Mutating a minibinder against a Caudoviricetes helix-turn-helix protein

The target was a helix-turn-helix DNA binding domain protein from Caudoviricetes.

Target sequence: MTCTECGRSAVARNLCGTCYSRISTRQKAYGRWESRYVPAEPVREHLQALRAAGVDNKTLMDAGVHRTAITYLLYGRGGKPPSQSILRATADKILAVPVPHDQFEYTNAAVSVVAVGTARRLRALVAYGYPQRDLCARIGQSTGWCSDVVTGRSEHVTASSARAVADLFTQLQMVPGTDRRARRRAKARGWLPPLAWDEDRIDDPTYEPEVVQTPRTPEDDFTDFEYLISSGVGVEAACARLGLAPNSLKRKYERHGRRVPAALVPVAWRQRTVAS

Starting binder: PSEEEELRERVSQMIDRDLGVYPQYAELLEILREVARRTPPERVEEELRRRGRGFPEHVVKNLIRYHRILWAEVRR

Folding the sequences together gives this model.
């Protein structure tokens, strides 16, 4: 490389050290000096923070950062270490991408975030009785987008999409949906309804809520209780073996439209009146 | 009869309608229903935490939020 001003070996901007110093000093003296280059280290640190937070190259390219600039900044070029300087225009684009602290704190619609919490929330609402198609419509997304998120094909979503789904989840998580087909399909897939999820951990990919593989049904309790009573076990002992309070079991019969066994009524009544 | 007592009864009835949706949490929902009916709304969290000992903390926390949402709904 040779200096474009004097022909000696160039050290920066196609200028030798002497010519670079002279030209730089003149531009600074006019109060209009704006270096085309800035130190790379702060920009590299910011880029590393973005990558550690799960921001992918696609998000950076959508912000106008060329793929080669990412590679050169992190790894260098042609076996050489990364340069100590970077173009100001490129630095500005990288630095303009905020590091997510909480995926819901940003108003920047272009920032990409991990989709796992969004997928979990959509699945949970389907399990709660909301058809997936209706959820798509409510958040303003295509059915294809929703399918890609729910199935896990999309590993990332925009922050605005994640916020829209989180807002919808907050709105609907305590209002039962009415679609039995959605509930049955979600149950067949093992999708967990909203109450099963810890809101503080639903966005953590390593979190798995406890799942009961063979949950007892109310019918199991009724069958076992009736068997124990017919076998001569006392009501309080039978309830204790099943891990149920007598009043709770009576209410379970009533809630499921079953005739409450006569032997259970006086015992459940005594338990209720003692609580006063 | 106090307006608050009527609203508490309405919240309790709304909770009752959801009992069949969550059979795995029916016992805790029954506790919440009783607490919501008998307790001023500002004390429901304290009472549910007290009676909800032995249940997963995140489920109790979810039900506290559930009650707040229902209470806001009945007040408009």
């Amino acid at each position: 490389m040779t200096c474009t001003e004097c022909g000696r070996s160039a050290v920066a901007r196609n200028l030798c050290g002497t010519c670079y110093s002279r030209i730089s000093t003149r531009q600074k003296a006019y109060g209009r000096w704006e270096s085309r280059y800035v130190p790379a280290e702060p920009v590299r640190e910011h880029l590393q923070a973005l990558r550690a937070a799960g921001v992918d190259n696609k998000t950076l390219m959508d912000a106008g950062v060329h793929r080669t600039a990412i590679t050169y900044l992190l790894y260098g070029r042609g076996g050489k270490p990364p340069s100590q300087s970077i173009l100001r225009a490129t630095a500005d684009k990288i630095l303009a991408v905020p590091v997510p602290h909480d995926q819901f704190e940003y108003t920047n619609a272009a920032v990409s975030v991990v989709a796992v919490g969004t997928a979990r929330r959509l699945r949970a609402l389907v399990a709660y009785g909301y058809p997936q198609r209706d959820l798509c419509a409510r958040i303003g997304q295509s059915t294809g987008w929703c399918s890609d998120v729910v199935t896990g094909r999309s590993e990332h979503v925009t922050a605005s999409s994640a916020r829209a789904v989180a807002d919808l989840f907050t709105q609907l998580q305590m209002v039962p949906g009415t679609d039995r087909r959605a509930r049955r399909r979600a149950k067949a897939r093992g999708w967990l309804p909203p109450l099963a999820w810890d809101e503080d951990r639903i966005d953590d990919p390593t979190y798995e809520p406890e799942v009961v593989q063979t949950p007892r049904t109310p019918e199991d309790d009724f069958t076992d209780f009736e068997y124990l009573i017919s076998s001569g076990v006392g009501v309080e002992a039978a309830c204790a073996r099943l891990g149920l309070a007598p009043n709770s079991l009576k209410r379970k019969y009533e809630r499921h439209g079953r005739r409450v066994p006569a032997a259970l009524v006086p015992v459940a009544w005594r338990q209720r009146t003692v609580a006063s | 009869p106090s307006e608050e007592e009527e609203l508490r009864e309405r919240v309790s009835q709304m909770i009752d309608r959801d009992l069949g949706v969550y059979p795995q949490y029916a016992e805790l929902l029954e506790i919440l229903r009783e607490v919501a009916r008998r307790t001023p709304p500002e004390r429901v969290e304290e009472e549910l935490r007290r009676r909800g000992r032995g249940f997963p903390e995140h489920v109790v926390k979810n039900l506290i939020r559930y009650h707040r949402i229902l209470w806001a709904e009945v007040r408009r």

All structures were modelled, and every effect on binding is a prediction, not a measurement.

The first variant combined Y22F, E30L and R65K. Binder loop residue Y22 lay against target Y128, P193 and L195, E30 in helix 2 had no steady partner, and R65 in helix 4 paired with target E199. In this binder, the mutations were predicted to leave binding about the same. In a shifted pose, F22 met target A127, Y128 and P193, L30 grazed target D224, and K65 kept the salt bridge. Retaining the ring and the charge probably preserved their roles. The starting design remained the baseline.

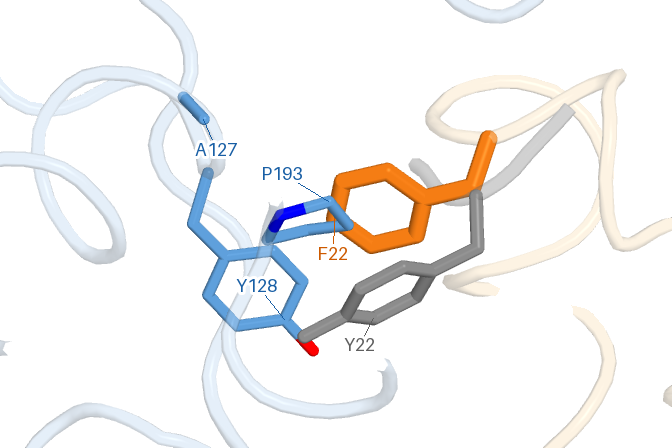
Y22F beside target A127, Y128 and P193, with old side chains gray, new ones orange and target residues blue. Only one of the repeated predictions is pictured each time, with dashes for its possible hydrogen bonds; the text counts only contacts that most of the models share.

Next came L19M, Y22F and V59T. L19 in helix 1 had no steady contact, Y22 sat on target Y128, P193 and L195, and V59 in helix 4 brushed target L195. Predicted affinity versus the baseline was lower. The variant could not be placed reliably and was dropped. Since Y22F had been tolerated in other company, suspicion fell on L19M or the more polar V59T.

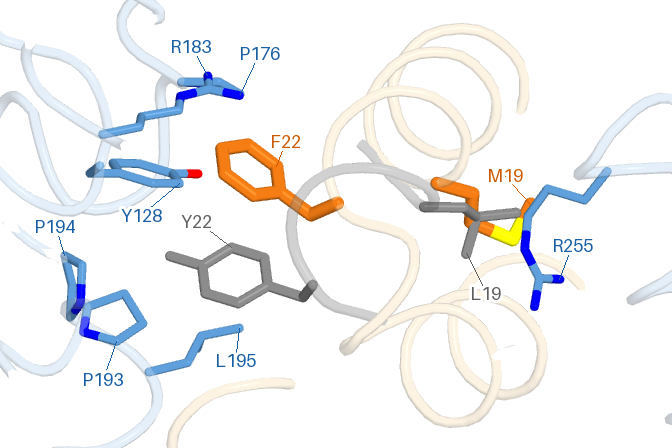
Y22F and L19M, with target Y128, P176, R183, P193, P194, L195 and R255.

E73M changed a helix 4 residue with no steady target contact. In a word, the prediction was neutral. The pose shifted, but M73 found no partner either, and the baseline stayed.

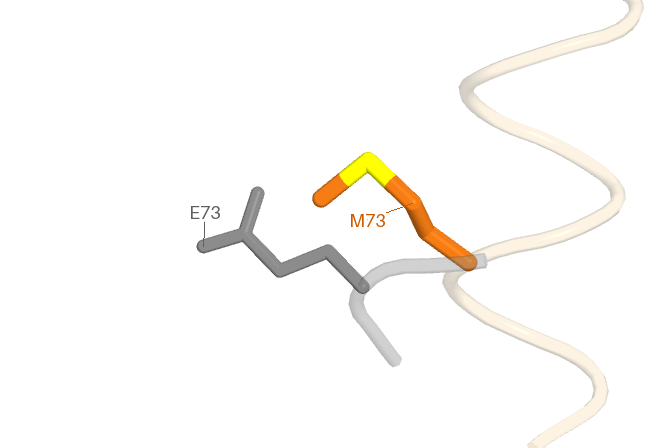
E73M, with no target residue close enough to draw.

E73M was then combined with E6R and I69R. E6 in helix 1, like E73, lacked a steady contact, while I69 in helix 4 rested on target M174. Together they boosted predicted binding greatly and became the baseline. In a shifted pose, R69 kept the M174 contact, hydrogen-bonded to target Q173 and formed a salt bridge with target E199, while R65 paired with target D200. M73 only skimmed target M174 and V175, and R6 had no partner. I69R was the likeliest contributor, though never tested alone: arginine offers a greasy stem and a charged tip suited to this acidic loop.

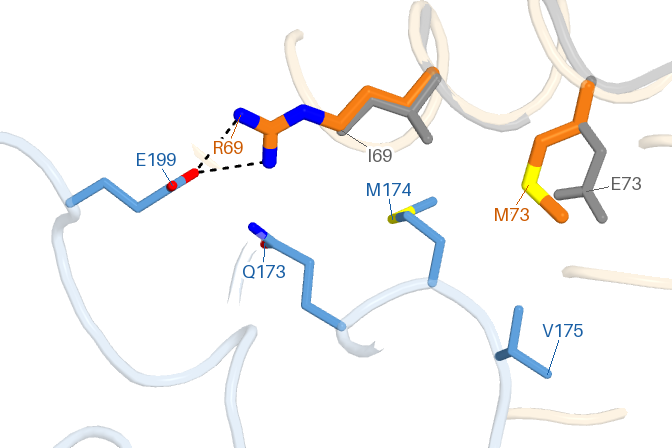
I69R and E73M near target Q173, M174, V175 and E199.

Y22M, L63E and R69M followed. Y22 covered target Y128, P193 and L195 and hydrogen-bonded to the L195 backbone. L63 in helix 4 also touched L195, and R69 engaged target Q173, M174 and E199. The variant's predicted affinity was far lower, and it was discarded. No dependable pose emerged. Losing the ring, putting a charge beside a leucine and removing the arginine's polar bonds could each have hurt.

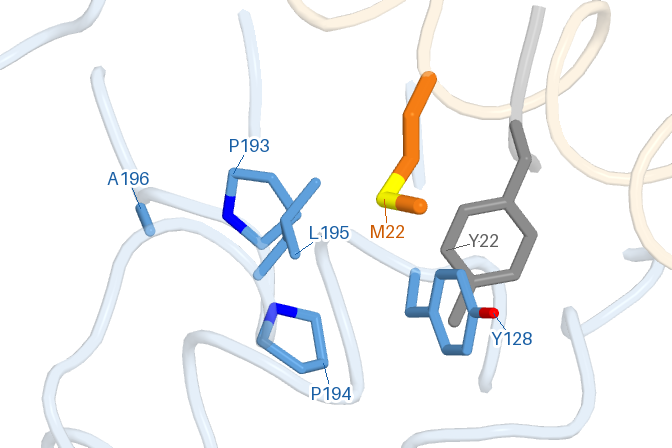
Y22M with target Y128, P193, P194, L195 and A196.

V74A shortened a helix 4 residue that had no steady target contact. The computed verdict was worse, so V74 stayed. The binder took a different pose, with A74 also lacking a partner. The contacts did not explain the loss.

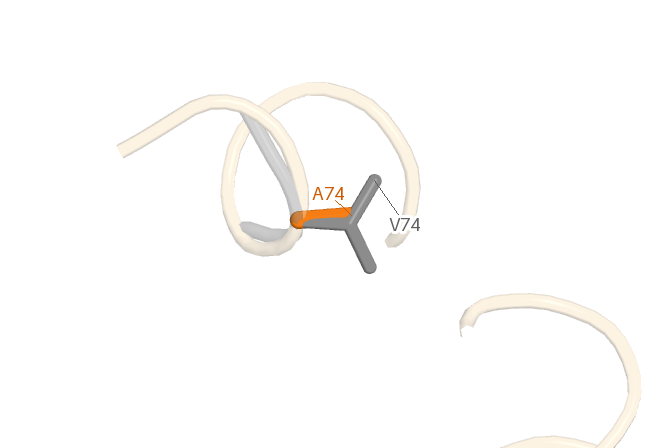
V74A, with no target residue within drawing range.

The next variant carried V21Y, G52Y and P56W. V21 in helix 1 touched target Y128 and P193, G52 in helix 3 had no partner, and loop residue P56 leaned on target E210. These mutations left predicted binding much as it was and were not kept. Y21 reached target Y128, P176 and R183 and hydrogen-bonded to the target G177 backbone. W56 stayed on E210, and Y52 made no steady contact. There seemed to be room for larger rings, but no net benefit.

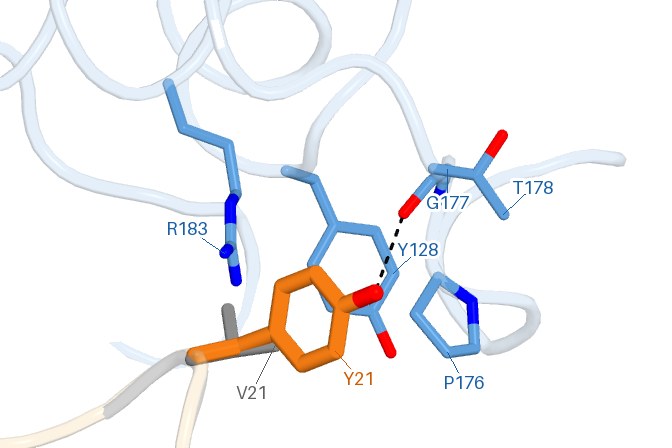
V21Y among target Y128, P176, G177, T178 and R183.

N62V replaced a helix 4 asparagine that hydrogen-bonded to the backbone of target L195 and W197. Predicted affinity fell far below the baseline, and N62 was retained. V62 touched L195, but its side chain could not make those bonds. The pose shifted, and binder K61 lost its salt bridge to target D198. The amide apparently anchored the helix to exposed target backbone in a way that hydrophobic contact could not replace.

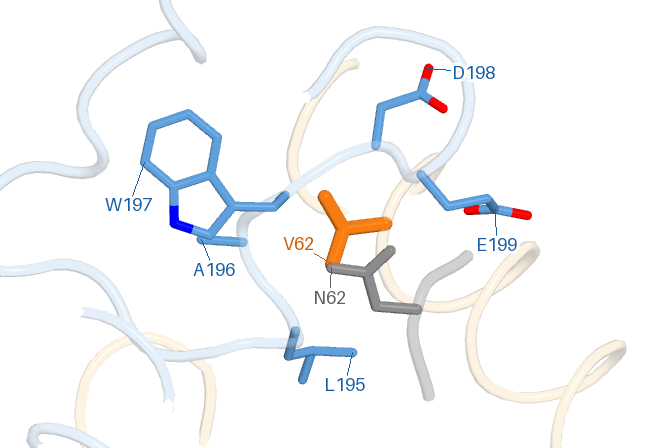
N62V beside target L195, A196, W197, D198 and E199.

Y25F, H58F and L70I were tried together. Loop residue Y25 touched target A196 and V212. In helix 4, H58 lay against target D198 and E210, and L70 against target M174. The prediction was much worse, and the baseline held. In a shifted pose, F25 added target L195 and F58 met target A196, W197 and D198, but I70 lost M174. That loss, or a nonpolar ring beside acidic D198, may have been responsible.

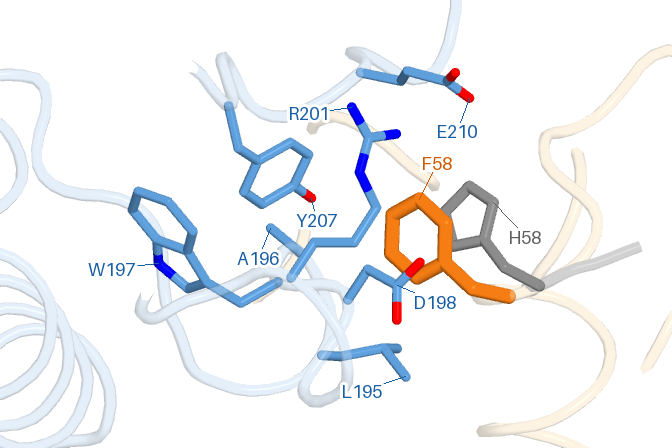
H58F with target L195, A196, W197, D198, R201, Y207 and E210.

Another variant combined Y22W, L63Y and R65N. Y22 held target Y128, P193 and L195, including the L195 backbone, L63 touched L195, and R65 paired with target D200. The combination reduced predicted binding and was set aside. W22 kept P193 and L195 but lost Y128 and the hydrogen bond. Y63 still met L195, while N65 had no partner. The lost charge and a poorer fit at position 22 were both plausible causes.

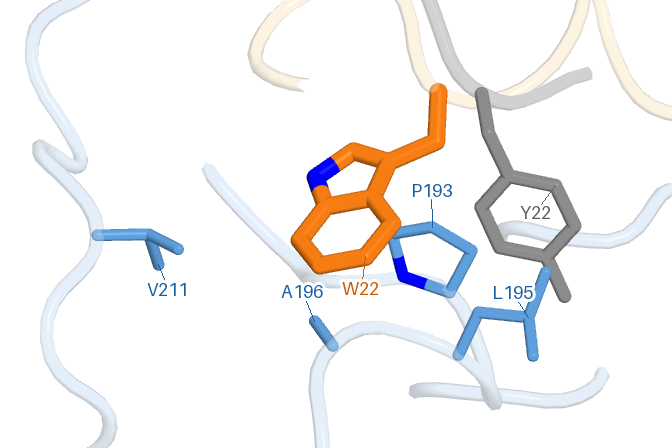
Y22W near target P193, L195, A196 and V211.

R65S changed only the arginine paired with target D200. Predicted affinity was lower than the baseline's, so R65 stayed. S65 had no steady contact. Considering the earlier lysine and asparagine variants too, this position appeared to need a long, positive side chain to reach the acidic loop.

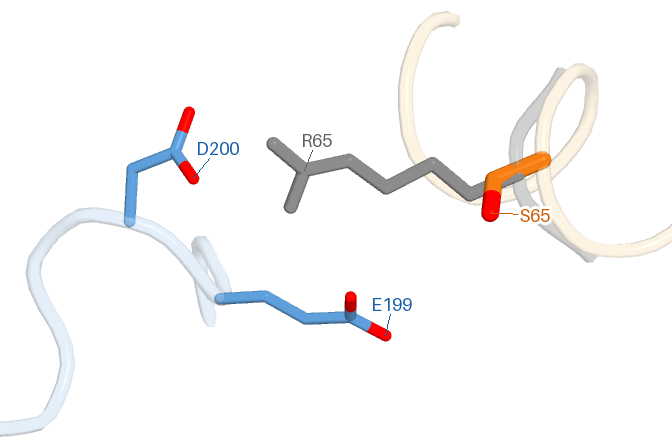
R65S beside target E199 and D200.

K61H altered a helix 4 lysine that formed salt bridges with target D198 and D200. In a word, it was predicted to be worse, and K61 was kept. The pose shifted, and H61 only grazed D200. Histidine, shorter and mostly uncharged at neutral pH, probably could not span the acids.

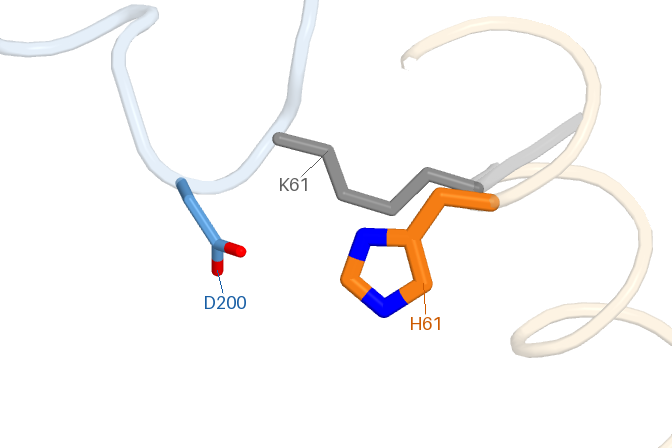
K61H next to target D200.

P1M, M14F and D18F came next. P1 at the N-terminus and M14 in helix 1 had no steady contacts, while D18, also in helix 1, touched and hydrogen-bonded to target Y128. These mutations boosted predicted binding greatly and became the baseline. In a shifted pose, F14 lay on target M174, F18 met target M174 and L195, and M1 had no partner. Covering this hydrophobic patch probably outweighed the lost hydrogen bond, although neither phenylalanine was tested alone.

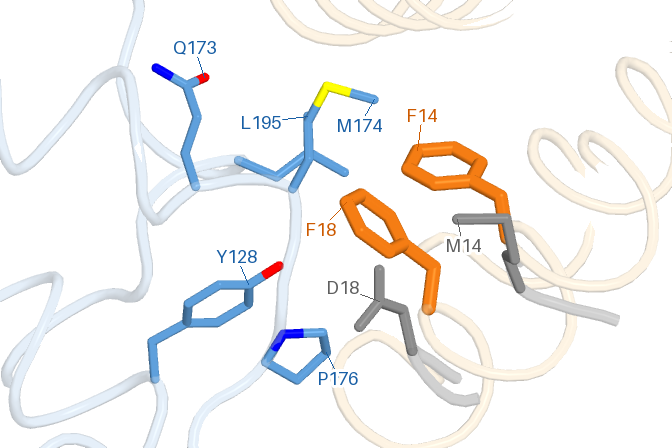
D18F and M14F with target Y128, Q173, M174, P176 and L195.

F55W enlarged a loop residue with no steady target contact. Predicted affinity versus the baseline was higher, and the mutation was kept. W55 made no steady contact either, but binder P56 gained target E210 and V212, and N62 regained its bond to the target L195 backbone. The effect may have been indirect, through better seating of the loop.

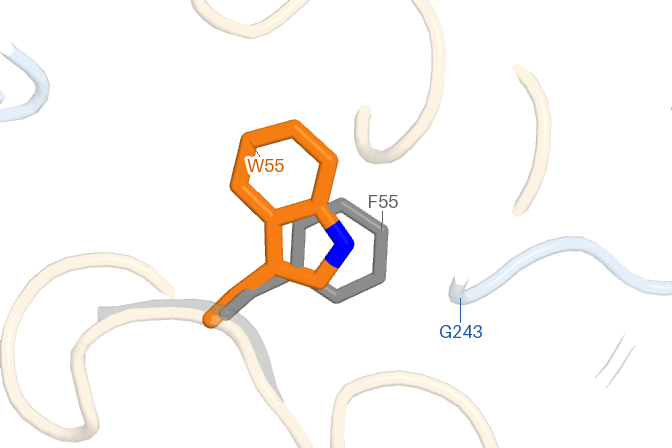
F55W near target G243.

This last variant was the best overall, carrying P1M, E6R, M14F, D18F, F55W, I69R and E73M. Its predicted binding was far better than the starting design's, and its interface was modelled with confidence.

Final binder: MSEEERLRERVSQFIDRFLGVYPQYAELLEILREVARRTPPERVEEELRRRGRGWPEHVVKNLIRYHRRLWAMVRR

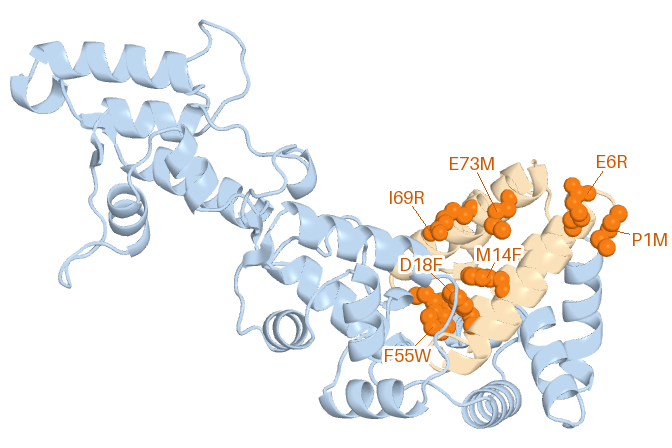
The final complex, with the target pale blue, the binder pale orange and side chains that differ from the start as orange spheres.

Overall, the predictions favored hydrophobic cover for target M174, P176 and L195, supplied by binder F14, F18, V21, Y25, V59, L63, Y66 and L70. Binder Y22 held an aromatic ring against target Y128, P193 and L195, and tryptophan at 55 helped without steady contact of its own. The target backbone from L195 to W197 suited hydrogen-bonding side chains, above all N62, accompanied by H58. Acidic target D198 and D200 called for long, positive residues at binder positions 61 and 65. Arginine also suited position 69, where it finally lay on target M174 and bonded to the target T170 backbone.

The clearest things to avoid, by these predictions, were losing the amide at 62, shortening and neutralizing 61 or 65, and trimming V74 to alanine. Glutamate at 63, phenylalanine at 58 and methionine or tryptophan at 22 were also suspect, though each fared poorly only alongside other mutations.